Mutating a nanobody against a Paenibacillus flagellar protein

The target is a flagellar protein from Paenibacillus, possibly a single domain of it: MSLNVVNCYRCGKIHIKNSYNMCPNCIKEVEQQYLKCTEYLRQNKQCTLQELSDATGVPVNVITKFIREGRISIRSNPNVVYHCEVCGTDIREGTICESCRARLAKEASHIQEDEKRRLAQQQQENNASYNIKDRLKDRLK

The starting nanobody, numbered sequentially along its chain, is: QVQLVESGGGLVQAGGSLRLSCAASGSISRFDAMGWYRQAPGKQRELVAAIGRFGSTLYADSVKGRFTLSRDNAKNTVYLQMNSLKPEDTAVYYCNVDRGIDYWGQGTQVTVSS

Modelled complex:
């Protein structure tokens, strides 16, 4: 089937499916927003997130997405902060704060240990059902 | 690791033209933005022009209409055509490529004599 088109999530126009999930015009608009934000941050080291948004015309949620995706660095911009997606505390990198990241990593480790136990139980059940050593002893008798 | 090879700088008379190029190589092959900054003695480094993967451009007001930035994504190369050069364009021009983190060239001198 030759139809590989979808609706752009920003403007709704039909476009050929791509990894950006946007039509070519919206891709270029987001790119322009990215260029404006990057330049403003370089020129205005002390700006806040709101000042950046106001000066560039780029919505705060779009700027935050650029930062969380690692497309824009705020290392040289100490007054730019955004919120942890889990607890809402101010952060300057990633999507979640150090505290939430450590807690979720501990929970993931527990899930991983539970999966190891489940697989080991399954392996022991399999070994009991197919004991090749016992079959070979019977055959050699 | 990213390596930037800049070329095209030099001495030129006012009203003349130069074409800068910068080729990026190394373990990173896709950059969100490529372009040029410049720094004159005693001044801060300032944007000259930047271009995204899909052709969006940003130019400093002082160079609009005189400078044209283009980009070859297959070669990871950016070109700056500088026309109608003025003495105030004299600076070290730095290639910049960006993928969340900036990578900078060593700089190439452009000198415009009056």
């Amino acid at each position: 089937m030759s139809l590989n088109v979808v609706n752009c999530y920003r403007c709704g126009k039909i476009h050929i499916k791509n990894s950006y999930n946007m039509c070519p015009n919206c891709i270029k608009e987001v790119e322009q927003q990215y260029l404006k934000c990057t330049e403003y941050l370089r020129q205005n080291k002390q700006c806040t997130l709101q000042e950046l948004s106001d000066a560039t015309g780029v919505p705060v949620n779009v700027i935050t997405k650029f930062i969380r995706e690692g497309r824009i660095s705020i290392r040289s911009n100490p007054n730019v902060v955004y919120h942890c997606e889990v607890c809402g505390t101010d952060i300057r990198e990633g999507t979640i704060c150090e505290s939430c990241r450590a807690r979720l990593a501990k929970e993931a480790s527990h899930i991983q240990e539970d999966e190891k136990r489940r697989l080991a139980q399954q392996q022991q059940e399999n070994n009991a059902s197919y004991n090749i050593k016992d079959r070979l002893k019977d055959r050699l008798k | 690791q990213v390596q930037l090879v800049e070329s095209g700088g030099g001495l030129v008379q006012a009203g003349g033209s130069l074409r800068l190029s910068c080729a990026a190589s190394g373990s990173i092959s896709r950059f969100d933005a490529m372009g040029w900054y410049r720094q004159a003695p005693g001044k801060q480094r300032e944007l000259v022009a930047a271009i995204g993967r899909f052709g969006s451009t940003l130019y400093a007001d002082s160079v609009k209409g005189r400078f044209t930035l283009s980009r070859d994504n297959a070669k990871n190369t950016v070109y700056l055509q500088m026309n109608s050069l003025k003495p105030e364009d004299t600076a070290v021009y730095y290639c910049n490529v960006d993928r969340g983190i900036d990578y900078w060239g060593q700089g190439t001198q452009v000198t415009v004599s009056s």

All structures and binding effects described here come from computer models, and none has been measured.

The first mutant carries G52→S in the nanobody's CDR2, and computed binding goes down sharply from the starting design, our initial reference. G52 only grazes E31 and L35 on a target helix, and with serine the model cannot place the nanobody reliably. Glycine has no side chain, so even serine may be too large here.

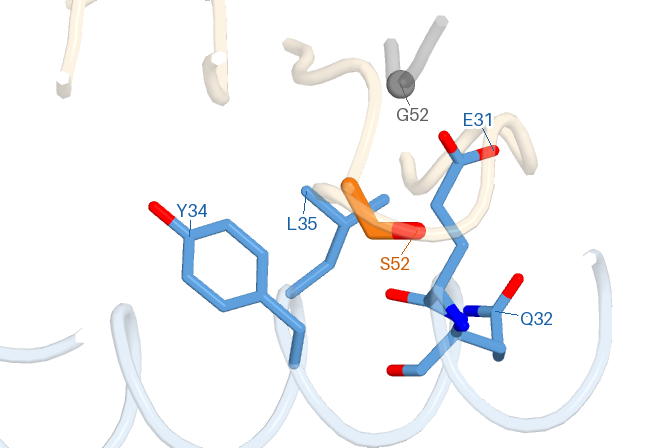
G52→S is laid onto the reference pose near target E31, Q32, Y34 and L35, with old side chains gray, new ones orange and target residues blue. Throughout, dashed lines are the polar contacts of just the one model drawn; the text goes by what most predictions agree on, which may be fewer bonds.

S56→H with T57→L, also in CDR2, is predicted to be very damaging. In the reference, S56 hydrogen-bonds to target E31 and the backbone of target K28, while the backbone of T57 bonds to target Q32. The mutant has no dependable pose. Histidine may not fit serine's niche, but the two effects cannot be separated.

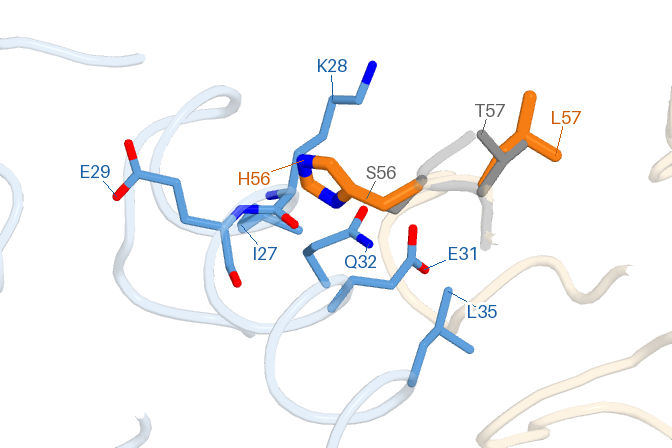
S56→H and T57→L are laid onto the reference pose near target K28, E31 and Q32.

With R53→I and S56→D, predicted binding is much weaker, and the placement is again uncertain. Isoleucine cannot reproduce the side-chain hydrogen bond from R53 to target Y20, and aspartate would put a negative charge beside target E31. Either could contribute.

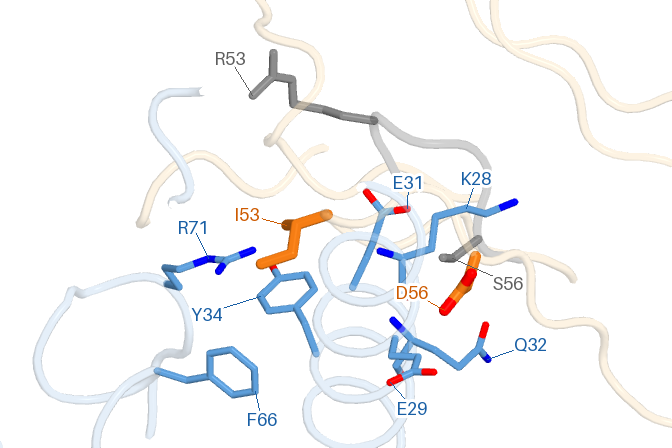
R53→I and S56→D are laid onto the reference pose near target K28, E31, Q32 and Y34.

S56→D alone is predicted to be tolerated, about level with the reference. The nanobody sits differently, however: D56 rests against target K13 and hydrogen-bonds to the backbone of target I14. A similar outcome therefore does not show that aspartate suits the original site. The starting design remains the reference.

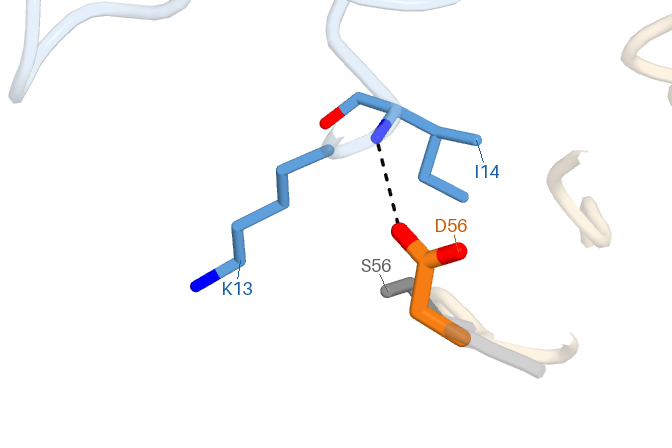
S56→D is shown near target K13 and I14, with the old binder laid onto the new pose.

Combining L58→G in CDR2 with D98→L in CDR3 is expected to reduce affinity greatly. L58 lies against target L35 and E39, while D98 hydrogen-bonds to target Y34 and forms a salt bridge with target R42. The mutant gives up both a hydrophobic side chain and a complementary charge, and no clear pose emerges.

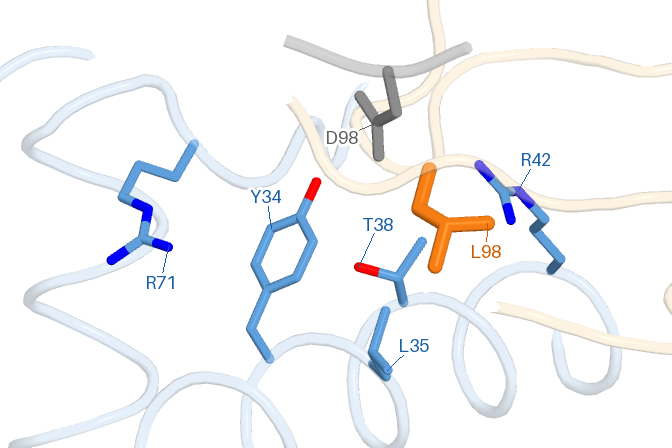
D98→L is laid onto the reference pose near target Y34, T38 and R42.

For R53→N with T57→V, predicted affinity increases. The nanobody keeps its backbone hydrogen bonds from position 53 to target E31 and from position 57 to target Q32. The arginine's bond to target Y20 disappears, so it seems dispensable. The contacts do not explain the gain or show which mutation supplies it. This mutant becomes the reference.

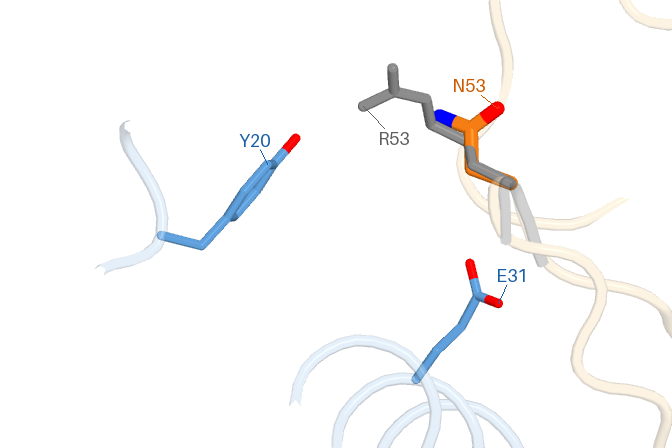
R53→N is shown with target Y20 and E31.

I101→V in CDR3 leaves computed binding essentially unchanged. Neither side chain makes a lasting contact with the target, so trimming a methyl group plausibly matters little. The reference keeps I101.

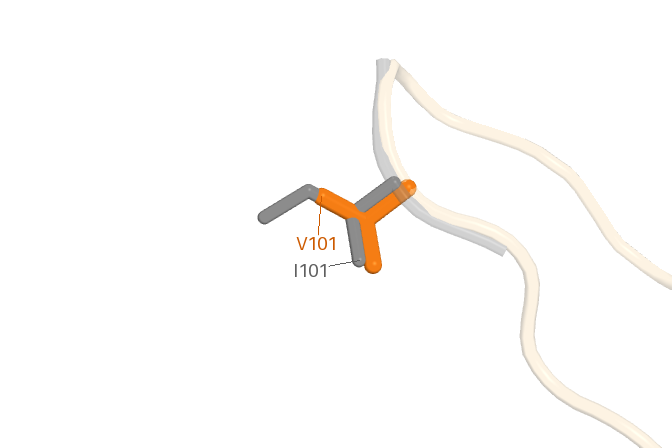
I101→V is shown, with no target residue close enough to draw.

Next come D32→E and A33→Y in CDR1, and predicted binding is weaker. Alanine only brushes target Y34 and L35, whereas tyrosine presses against target L35 and T38 and hydrogen-bonds to target R42. The nanobody's F31 also gains contact with target Y20 and R71. But E32 loses the packing that D32 has on target Y34. Added contacts need not mean a better fit, and neither mutation is kept.

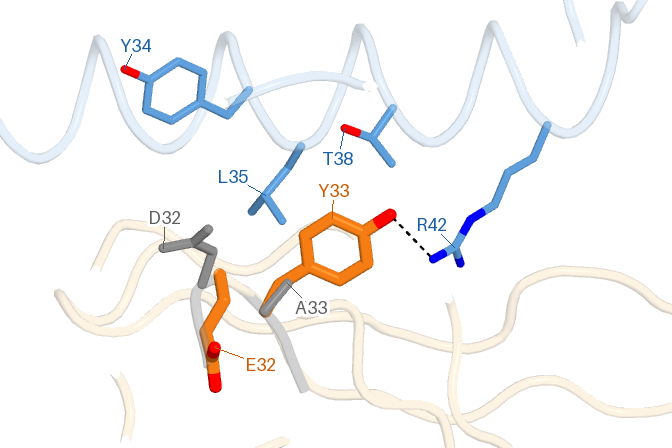
D32→E and A33→Y are shown with target Y34, L35, T38 and R42.

N53→Y is expected to enhance affinity. Both residues hydrogen-bond to target E31 through the backbone, and the ring adds no steady contact, so the reason is unclear. Tyrosine might favor a suitable CDR2 shape, though that is conjecture. The reference now carries Y53 and V57.

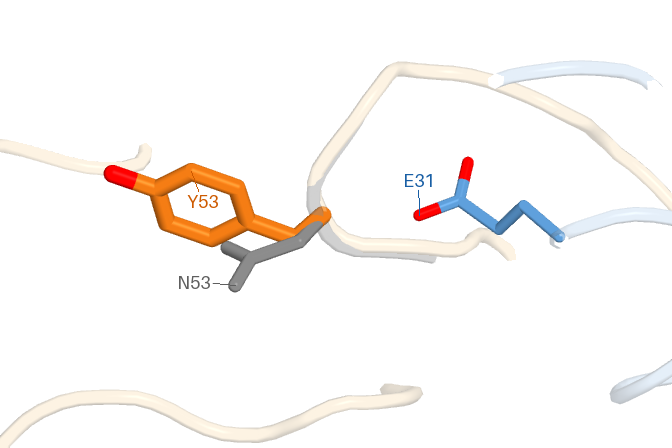
N53→Y is shown with target E31.

On this new background, I101→V is predicted to be tolerated, with no real gain. Once more, neither residue engages the target consistently, and isoleucine stays.

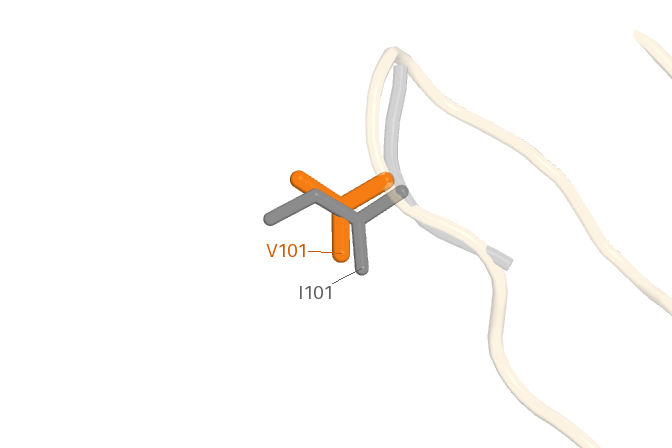
I101→V appears without target residues, as none lies near enough.

When CDR2 receives F54→N, computed binding goes down steeply. The F54 ring lies against target Y20, I27 and E31, and its backbone hydrogen-bonds to that glutamate. With asparagine, the model finds no trustworthy arrangement. A small polar amide probably cannot replace a broad nonpolar ring on this partly hydrophobic patch.

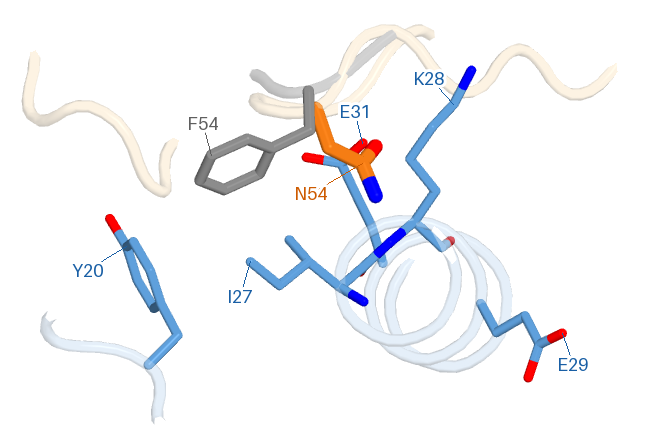
F54→N is laid onto the reference pose near target Y20, I27 and E31.

G52→L makes predicted binding far weaker and leaves the pose unresolved. Polar serine and hydrophobic leucine now give the same result where glycine skims target E31 and L35. This suggests a lack of room, or a need for a backbone shape that glycine adopts easily.

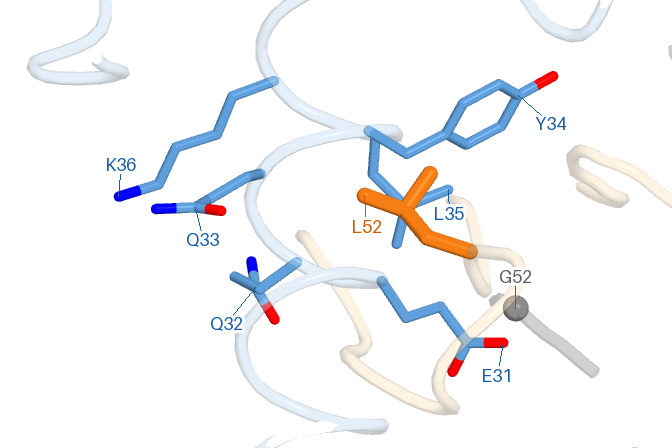
G52→L is laid onto the reference pose near target E31, Q32, Y34 and L35.

With N96→I, at the base of CDR3, computed binding goes up. Asparagine scarcely reaches target R42, but isoleucine packs against it. Arginine has a hydrocarbon stretch below its charged tip, which may explain why a nonpolar neighbor suits it. Elsewhere, the nanobody's D98 gains packing on target Y34, and G100 forms a backbone-to-backbone hydrogen bond with S73 in a target loop. In exchange, framework residue Y37 loses its hydrogen bond to target E39, and S56 its packing on target Q32. I96 joins the reference.

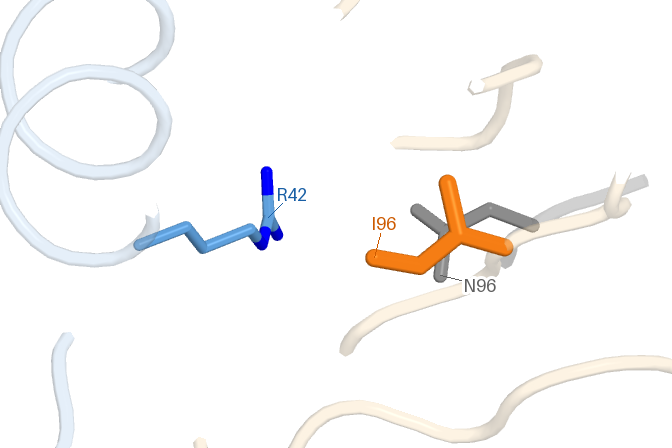
N96→I is shown with target R42.

A33→F with I101→L is predicted to be severely damaging. F33 packs against target Y34, L35 and T38, while L101, like I101, only grazes target R75. The nanobody's F31 meets target R71, and the Y37 and S56 contacts just lost return. However, D32 no longer packs on target Y34, D98 loses its hydrogen bond to that tyrosine, and I96 loses its packing on target R42. A ring at position 33 may displace these neighbors, although it is never tested alone. The reference stands.

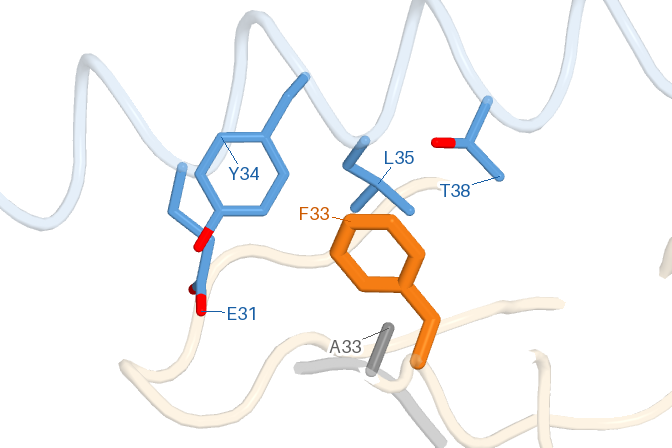
A33→F is shown with target E31, Y34, L35 and T38.

For Y53→P with S56→E, predicted affinity decreases drastically, and no convincing pose is found. Both original residues hydrogen-bond to target E31. Proline constrains the backbone and lacks an amide hydrogen, while glutamate brings extra length and a like charge toward that residue. Either might disrupt CDR2, and neither is kept.

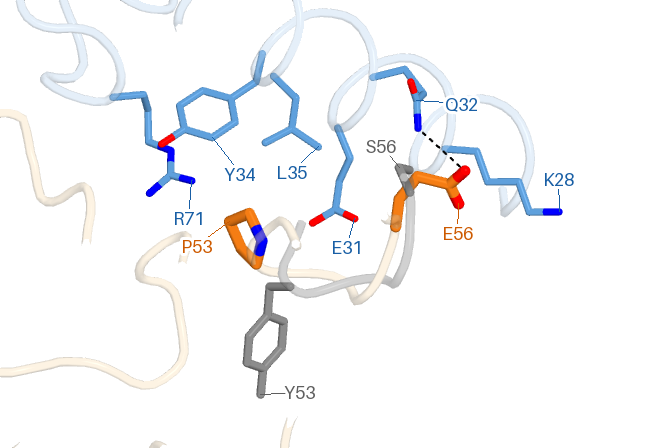
Y53→P and S56→E are laid onto the reference pose near target K28, E31 and Q32.

The best design overall carries R53→Y, T57→V and N96→I. Its interface is modelled with confidence, and its predicted binding is much stronger than that of the start: QVQLVESGGGLVQAGGSLRLSCAASGSISRFDAMGWYRQAPGKQRELVAAIGYFGSVLYADSVKGRFTLSRDNAKNTVYLQMNSLKPEDTAVYYCIVDRGIDYWGQGTQVTVSS

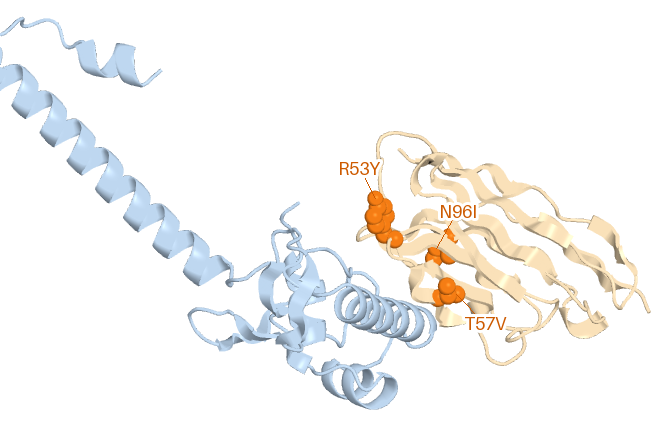
The final complex shows the target in pale blue and the binder in pale orange, with side chains that differ from the start as orange spheres.

The predictions favor a binder that grips two parts of the target's helical surface. Around target E31, CDR2 supplies backbone hydrogen bonds from positions 53 to 57. It does best with glycine at 52, tyrosine at 53, a phenylalanine at 54 covering target Y20 and I27, and a small hydrogen-bonding serine at 56. V57 is retained without a separate test, and hydrophobic L58 covers target L35 and K36.

Around target Y34 and R42, the favored binder combines charge with packing. Its acidic D98 and D102 form salt bridges with the arginine, while nonpolar I96 and aromatic Y37 lie against it. Its D32 and D98 hold the tyrosine.

The predictions argue against adding a side chain at binder position 52, putting a small polar residue at 54, or removing L58 and D98 together. With less certainty, they disfavor rings at 33, isoleucine or proline at 53, and larger or acidic residues at 56, since these were tried only in pairs or, for D56 alone, shifted the pose.